# Reshaping a nanobody against a Teredinibacter protein

The target is a Teredinibacter turnerae protein annotated as a transcriptional repressor of sporulation, septation and degradative enzyme; the sequence may cover just one domain. The site spans helices, strands and loops, mixing aromatic side chains with exposed glutamates.

Target sequence: MVIVKAKENDAAIIAAIGQSVWVNTYSTDGVVEAIANYVASEFTAQNVLAVIRSRNVYLLGKEKSFIGYAVVNPGNPSELETLYILPRFQRKGYGTQLMRYIINFYKNLSLSCWEHNTEALRFYSKNGLAECGECYFELEGEKHRNVIFCVE

Starting nanobody: QVQLVESGGGVVQPGRSLRLSCAASGFTLGVIAMGWYRQAPGKQRELVASINLIDGSTNYADSVKGRFTISRDNSKNTMYLQMNSLKPEDTAVYYCARFSLSLGIDYSYRAYWGQGTQVTVSS

Predicted starting complex, target first:
């Protein structure tokens, strides 16, 4: 598998990967209409095109067959906003391959991770990132804390 | 970079109306909620109104129910807060927010905040 920078004509493929990840996550008891409508309206080629034009987007795959993507918001620091792997390909080392590429390519990288996602927290620590902050927000009456990681 | 810019704040007399707007630039995917928050001097930031983008439901603080209405433009990245029958206790800096969810290997919520717009209700 190789990593390539996405081009504008990759928008439909990226939208399909996003739809697959979201439907897989929100379909524990089946797909309800609200989720179907949200996913269909959020992960469109047009919306993805807007992301490609404003971000650095990377695809993981081979010969135009892709299994995952990452979205980096360039800046100082650059921020890793998204890393999705198709459900069938998860837990096979592909997420690690894509993550390591991003970490090594962006010398000044940050990301946030939900404090209770202990598997991801452990992974970032093992790959040369260190906790450098936190952020809090309230969503639907619940307070959320993310740990912010930065490249050492 | 996602940026949110509020507009429409100002100084008004009690009983009057204001309409706040929040324009987003810099696209992101996975936005699941949008809302208006406010912070009065010496107080913590509090929710005023929100929209759940998955099911379309709205939520309002008790202190503004029946007076304030949150809405959005489905084809644009703009959100509104219509504030009617304003009271002195509505005086605050009003912030718009967007909340996105990343579902990949590293589940995380991201909050994007505007810089705030002052609303002052006084005689």
């Amino acid at each position: 598998m190789v990593i390539v920078k996405a081009k504008e004509n990759d928008a439909a493929i990226i939208a399909a990967i996003g739809q697959s990840v979201w439907v897989n996550t929100y379909s524990t008891d089946g797909v309800v209409e609200a989720i179907a409508n949200y996913v269909a309206s959020e992960f469109t080629a047009q919306n993805v095109l807007a992301v490609i034009r404003s971000r650095n987007v990377y695809l993981l795959g081979k010969e135009k067959s892709f299994i995952g993507y990452a979205v980096v918001n360039p800046g100082n620091p650059s921020e890793l906003e998204t890393l999705y792997i198709l459900p069938r390909f998860q837990r096979k080392g592909y997420g690690t391959q894509l993550m390591r590429y991003i970490i090594n390519f962006y010398k000044n990288l940050s990301l946030s991770c939900w404090e209770h996602n202990t598997e991801a927290l452990r992974f970032y620590s093992k790959n040369g990132l260190a906790e450098c902050g936190e952020c809090y927000f309230e969503l639907e009456g619940e307070k959320h804390r993310n740990v912010i990681f930065c490249v050492e | 970079q996602v940026q949110l810019v509020e507009s429409g704040g100002g100084v008004v007399q009690p009983g009057r109306s204001l309409r706040l707007s929040c324009a987003a630039s810099g696209f992101t995917l996975g936005v699941i909620a949008m809302g208006w928050y406010r912070q009065a001097p010496g107080k913590q930031r509090e929710l005023v109104a929100s929209i759940n983008l998955i099911d379309g439901s709205t939520n309002y603080a008790d202190s503004v129910k029946g007076r304030f209405t949150i809405s959005r433009d489905n084809s644009k990245n703009t959100m509104y807060l219509q504030m009617n029958s304003l009271k002195p206790e509505d005086t605050a800096v009003y912030y718009c927010a967007r909340f996105s969810l990343s579902l990949g290997i590293d589940y995380s919520y991201r909050a994007y905040w505007g810089q705030g717009t002052q609303v002052t209700v006084s005689s």

All structures here come from a model, and all binding outcomes are computed from them rather than measured.

Each design modifies the parent sequence, the best so far. Edited residues belong to the nanobody, whose binding loops are CDR1, CDR2 and CDR3; their contact partners belong to the target. Numbering is sequential along each chain.

## 1. Gly30Ile/Tyr107Thr

CDR1's Gly30 and CDR3's Tyr107 make backbone hydrogen bonds to Glu42 and Trp114, respectively. Is this design's predicted binding better, worse or tied?

Result: Far worse. Ile30 meets Trp22 and Phe43, but both bonds disappear, suggesting that the added packing cannot replace a good backbone fit.

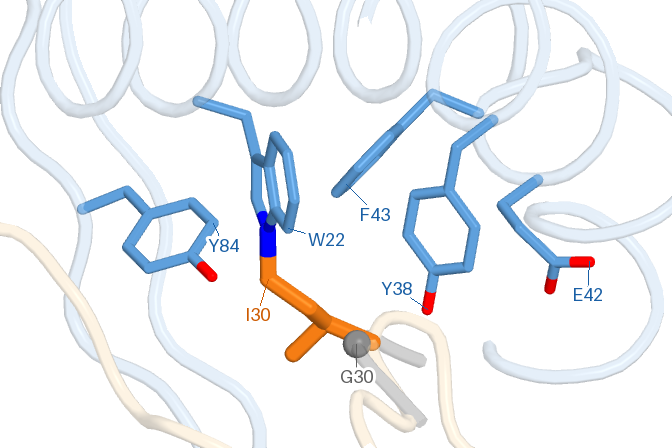
Gly30Ile (old side chain gray, new orange) near target Trp22, Glu42 and Phe43 (blue). Only one of the repeated predictions is pictured each time, with dashes for its possible hydrogen bonds; the description keeps to bonds found in a majority of the models.

## 2. Ile105Phe/Tyr107Met

In CDR3, Ile105 rests against Gly95, and Tyr107 pairs with Trp114's backbone. Would dropping this design mean missing a better binder?

Result: No, predicted binding is about the same. Phe105 reaches Met99, Phe123 and Tyr124 without evident benefit. Met107 keeps the backbone bond, which apparently needs no tyrosine.

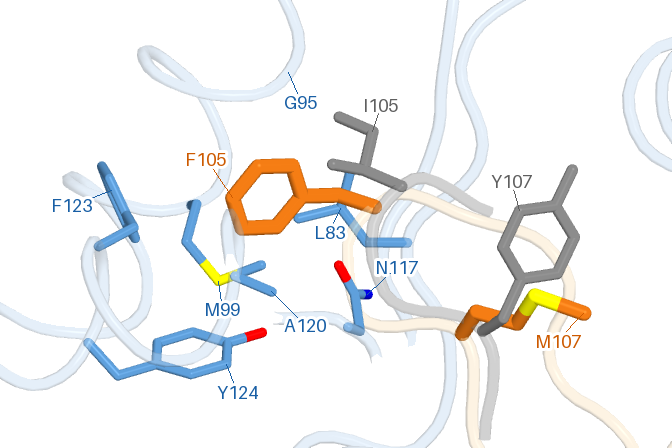
Ile105Phe/Tyr107Met with target Met99, Phe123 and Tyr124.

## 3. Gly104Trp/Tyr109Trp

In CDR3, Gly104 grazes Leu83, while Tyr109 lies against Phe137, Leu139 and His144. Do two tryptophans cost any binding?

Result: Yes, predicted binding falls. Trp104 gains a backbone bond to Leu83, but Trp109 misses His144, and binder Leu103 leaves Thr25 and Tyr84. The larger rings may displace the loop.

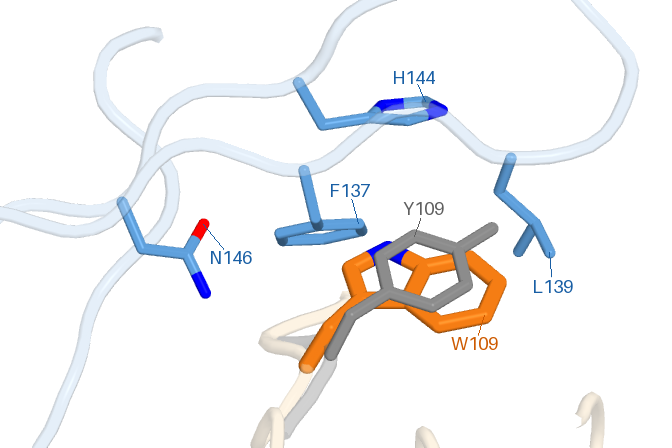
Tyr109Trp beside target Phe137, Leu139 and His144.

## 4. Leu103Tyr/Arg110Gln

CDR3's Leu103 touches Trp22, Thr25, Tyr26 and Tyr84; Arg110 forms a salt bridge with Glu79. Better, worse or tie?

Result: A predicted tie. The bridge goes, and Tyr103 settles against Leu80, Leu83 and Met99. This hydrophobic packing may offset the lost charge pair.

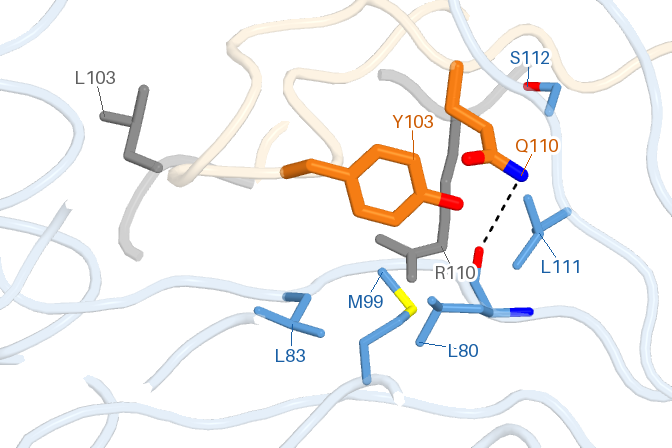
Leu103Tyr/Arg110Gln near target Leu80, Leu83 and Met99, with the old binder overlaid on the new pose.

## 5. Gly104Glu/Tyr107Phe

Gly104 skims Leu83 and Tyr84, and Tyr107 bonds to Trp114. Would skipping this design forfeit a gain?

Result: No, modelled binding hardly changes. Glu104 bonds to Gln90 and Leu83, while Phe107 leaves Trp114 for Thr25. Gains and losses plausibly cancel.

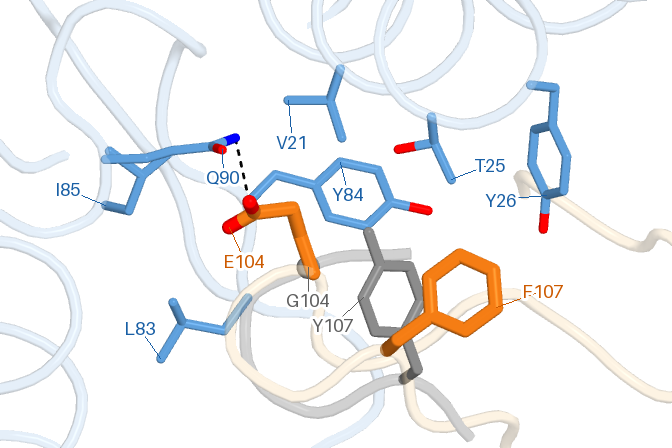
Gly104Glu/Tyr107Phe with target Thr25, Leu83 and Gln90.

## 6. Leu103Ile/Ser108Asn

Leu103 sits among Trp22, Tyr26 and Tyr84; CDR3's Ser108 touches Cys113. Is there a binding penalty?

Result: No, predicted binding holds. Both new residues make only glancing contact, so the original packing may be dispensable.

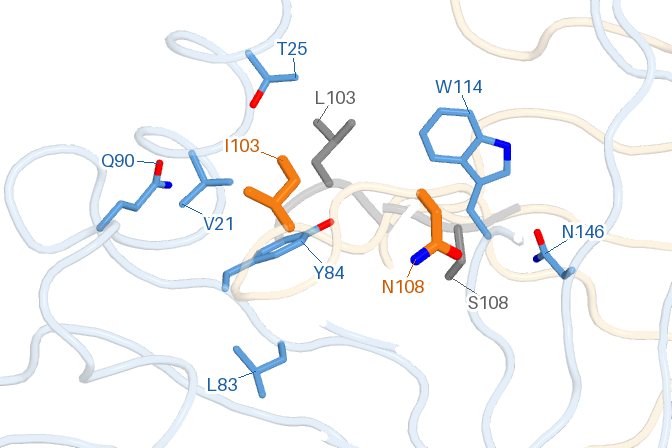
Leu103Ile/Ser108Asn near target Leu83, Tyr84 and Trp114.

## 7. Leu29Lys/Arg110Gly

CDR1's Leu29 nestles against Glu42, Phe43 and Val51, and Arg110 pairs with Glu79. Does this design win, lose or tie?

Result: It loses heavily in the prediction, and the nanobody cannot be placed reliably. Design 4 tolerates losing the bridge, so charge in a largely hydrophobic patch is a suspect, though glycine could also loosen CDR3.

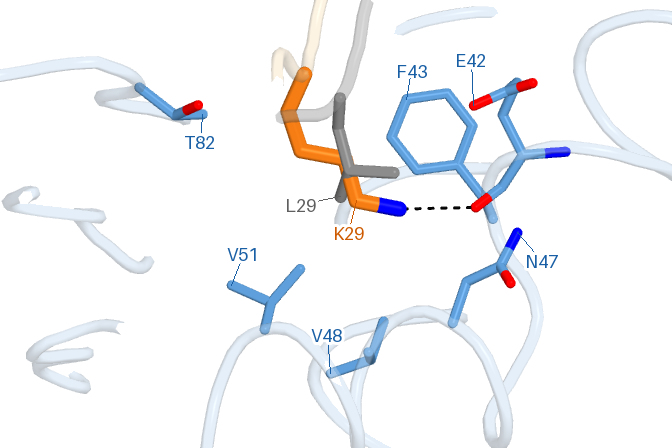
Leu29Lys with target Glu42, Phe43 and Val51.

## 8. Gly30Asn/Ile105Leu/Tyr107Pro

The original backbones bond to Glu42, Asn117 and Trp114, respectively. Would discarding this design lose a better binder?

Result: No, drop it; predicted binding declines. Asn30 bonds to Thr82 and Tyr84, but the original bonds vanish. Proline, rigid and lacking an amide hydrogen, may hinder backbone pairing.

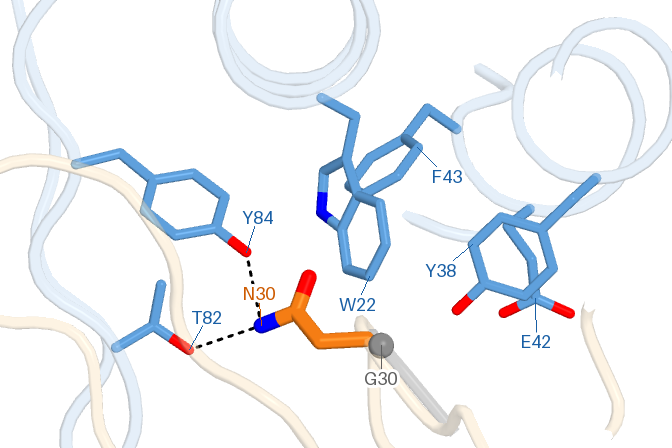
Gly30Asn among target Glu42, Thr82 and Tyr84.

## 9. Ala33Thr/Phe99Leu

CDR1's Ala33 brushes Leu139, and CDR3's Phe99 covers Phe137 and Leu139. Do these edits cost anything?

Result: No, predicted binding improves, and this becomes the parent sequence. Both positions keep their partners, leaving the gain unexplained locally. Elsewhere, binder Tyr37 reaches Phe137, perhaps reflecting a small shift in fit.

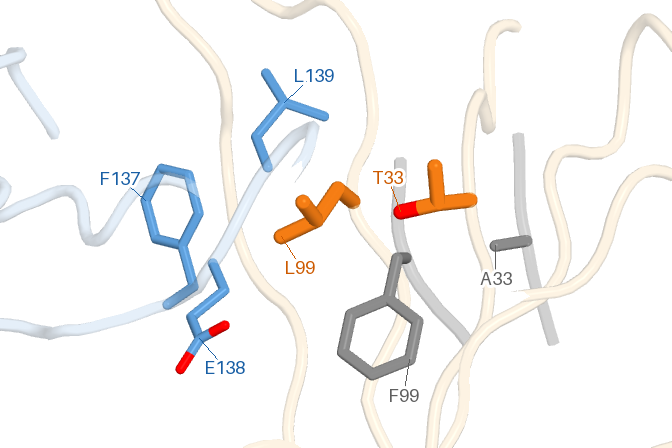
Ala33Thr/Phe99Leu beside target Phe137, Glu138 and Leu139.

## 10. Ile54Phe/Tyr112Leu

CDR2's Ile54 fits among Trp22, Tyr26, Ala34, Ile35 and Tyr38; CDR3's Tyr112 grazes Glu81. Better, worse or tie?

Result: Far worse in the prediction, with no dependable bound arrangement. Phenylalanine may overfill the pocket, although neither edit is tested alone.

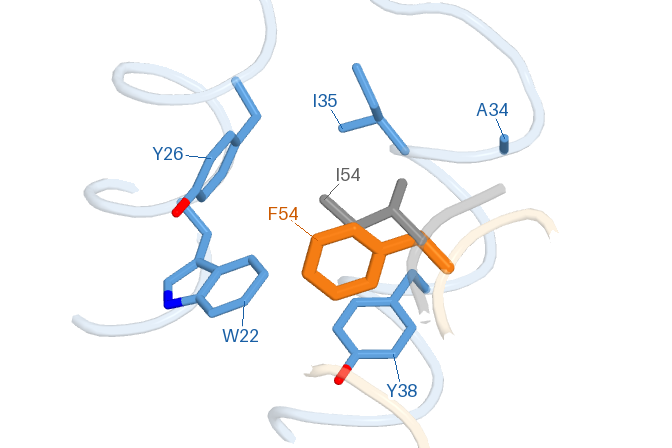
Ile54Phe, overlaid on the earlier design's pose, among target Trp22, Tyr26 and Tyr38.

## 11. Asn52Arg/Leu99Phe/Leu103Met

CDR2's Asn52 now lacks a steady partner. Leu99 touches Phe137 and Leu139, while Leu103 meets target Leu83 and Met99. Would dropping this design mean missing a better binder?

Result: Yes, predicted binding improves; keep it as the parent sequence. Arg52 forms a salt bridge with Glu140, a plausible contributor. The restored Phe99 retains its partners, and Met103 touches Tyr84.

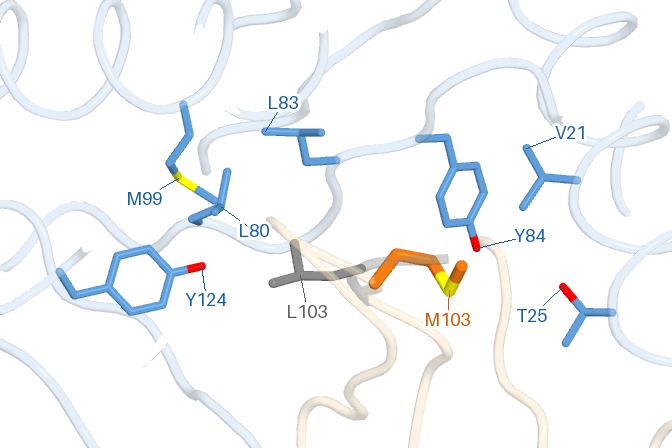
Leu103Met near target Leu83, Tyr84 and Met99.

## 12. Val31Thr/Ser108Leu

In CDR1, Val31's backbone bonds to Tyr38; Ser108 now bonds to Trp114's backbone. Does changing them cost binding?

Result: Yes, predicted binding drops sharply, and the docking becomes uncertain. Leucine lacks serine's hydroxyl, which may matter in this parent sequence, but Thr31 could share the blame.

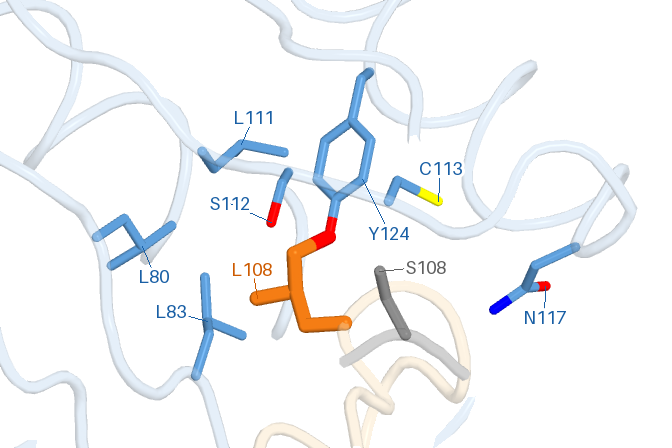
Ser108Leu with target Ser112, Cys113 and Asn117.

## 13. Val31Leu/Ser108Thr

The starting contacts are again Val31 to Tyr38 and Ser108 to Trp114. Is this pair of edits better, worse or tied?

Result: Predicted better, making it the parent sequence. Both bonds survive, and Thr108 adds contact with Ser112. Keeping the hydroxyl while adding a methyl may help, as may Leu31.

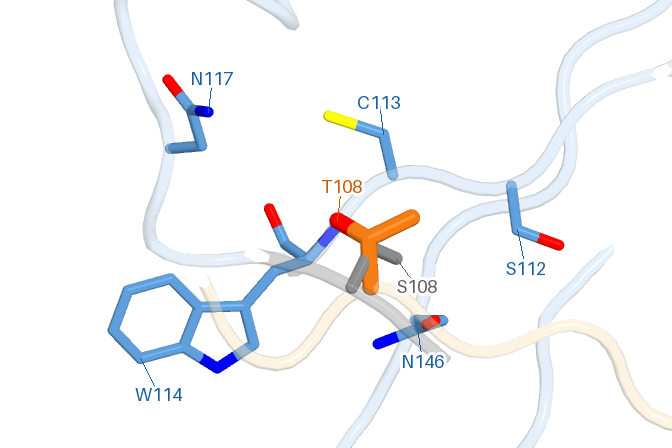
Ser108Thr beside target Ser112, Cys113 and Trp114.

## 14. Ser102Ile/Met103Leu

CDR3's Ser102 bonds to the backbones of Glu81 and Leu83; Met103 now touches target Leu83 and Met99. Would omitting this design forfeit a gain?

Result: No, predicted binding is much weaker. Ile102 loses the Glu81 bond, and Leu103 misses Met99. Since earlier parent sequences accommodate Leu103, the missing hydroxyl seems the likelier cause.

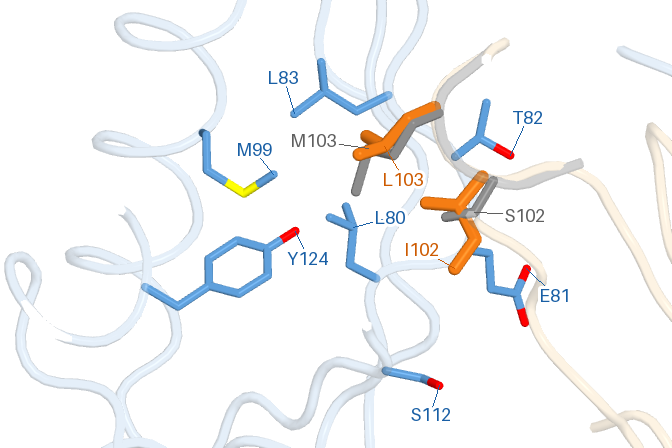
Ser102Ile/Met103Leu with target Glu81, Leu83 and Met99.

## 15. Thr108Gln/Tyr109Asn

Thr108 bonds to Trp114, while Tyr109 bonds to Tyr26 and lies against Phe137 and Leu139. Is any binding sacrificed?

Result: Yes, the predicted loss is large. Both bonds go, and Asn109 misses Leu139 despite keeping its backbone bonds. These amides apparently cannot stand in for the short hydroxyl side chain and aromatic ring.

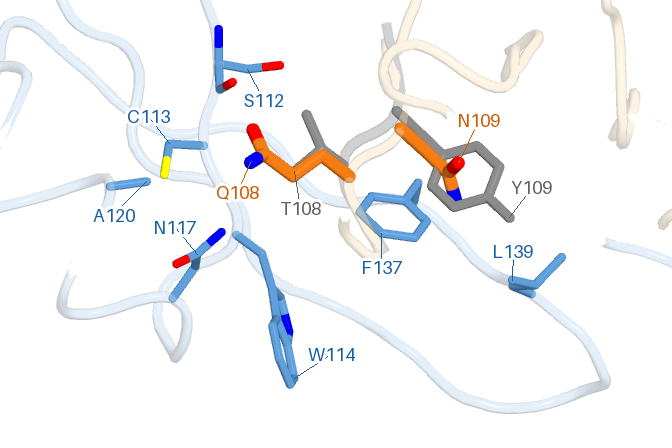
Thr108Gln/Tyr109Asn near target Trp114, Phe137 and Leu139.

## 16. Leu53Val/Ala111Phe

CDR2's Leu53 leans on Tyr38, and CDR3's Ala111 just reaches Cys135. Better, worse or tie?

Result: Predicted worse. Val53 keeps Tyr38, and Phe111 contacts Cys135, Phe137 and Asn146. However, binder Phe99 loses Cys135 and binder Tyr109 loses Tyr26, suggesting that the new ring crowds its neighbors.

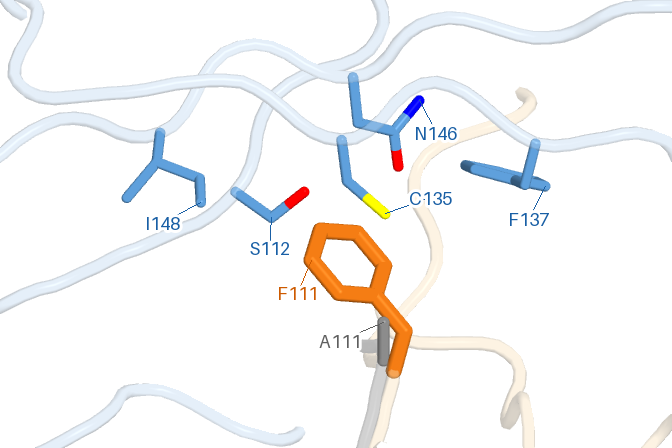
Ala111Phe against target Cys135, Phe137 and Asn146.

## 17. Gly30Asn/Ser102Thr/Arg110Tyr

Gly30 bonds to Glu42, Ser102 bonds to Glu81 and Leu83, and Arg110 pairs with Glu79. Would dropping this design mean missing a better binder?

Result: No, predicted binding declines. Thr102 preserves serine's bonds, but Asn30 trades Glu42 for Thr82, and Tyr110 replaces the salt bridge with a hydrogen bond. Either exchange could be responsible.

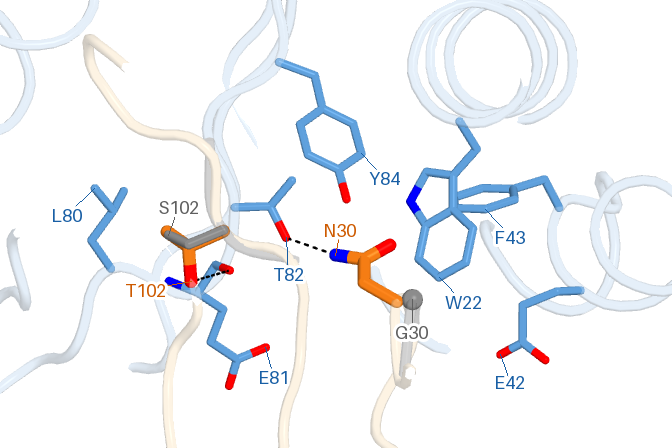
Gly30Asn/Ser102Thr with target Glu42, Glu81 and Thr82.

## What the target wants

Design 13 is the overall best, with a confidently modelled interface and far better predicted binding than the start. It carries Val31Leu/Ala33Thr/Asn52Arg/Leu103Met/Ser108Thr.

Final nanobody: QVQLVESGGGVVQPGRSLRLSCAASGFTLGLITMGWYRQAPGKQRELVASIRLIDGSTNYADSVKGRFTISRDNSKNTMYLQMNSLKPEDTAVYYCARFSLSMGIDYTYRAYWGQGTQVTVSS

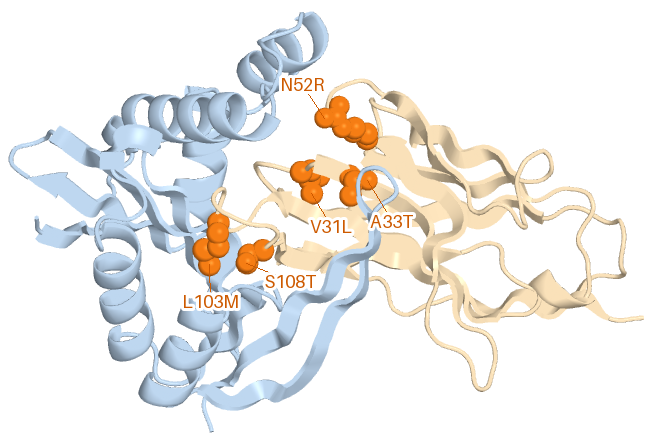
The final complex, with the target pale blue, the binder pale orange and changed side chains as orange spheres.

Against the target's helices, the predictions favor aliphatic side chains at binder positions 29, 32, 54 and 101, with glycine at 30 bonding to Glu42. Along the strands, they favor small hydroxyl side chains at binder 102 and 108 to engage the target's backbone, and tyrosine at 109 over Phe137 and Leu139. Binder Arg52 and Arg110 complement Glu140 and Glu79, although one design ties without the latter bridge. Binder position 103 accepts several hydrophobic residues.

Because edits always come in groups, individual blame remains an inference. Still, the predictions argue against charge at binder 29, replacing Gly30 or Tyr109, removing the final design's hydroxyls at 102 or 108, and adding bulky rings at 54 or 111.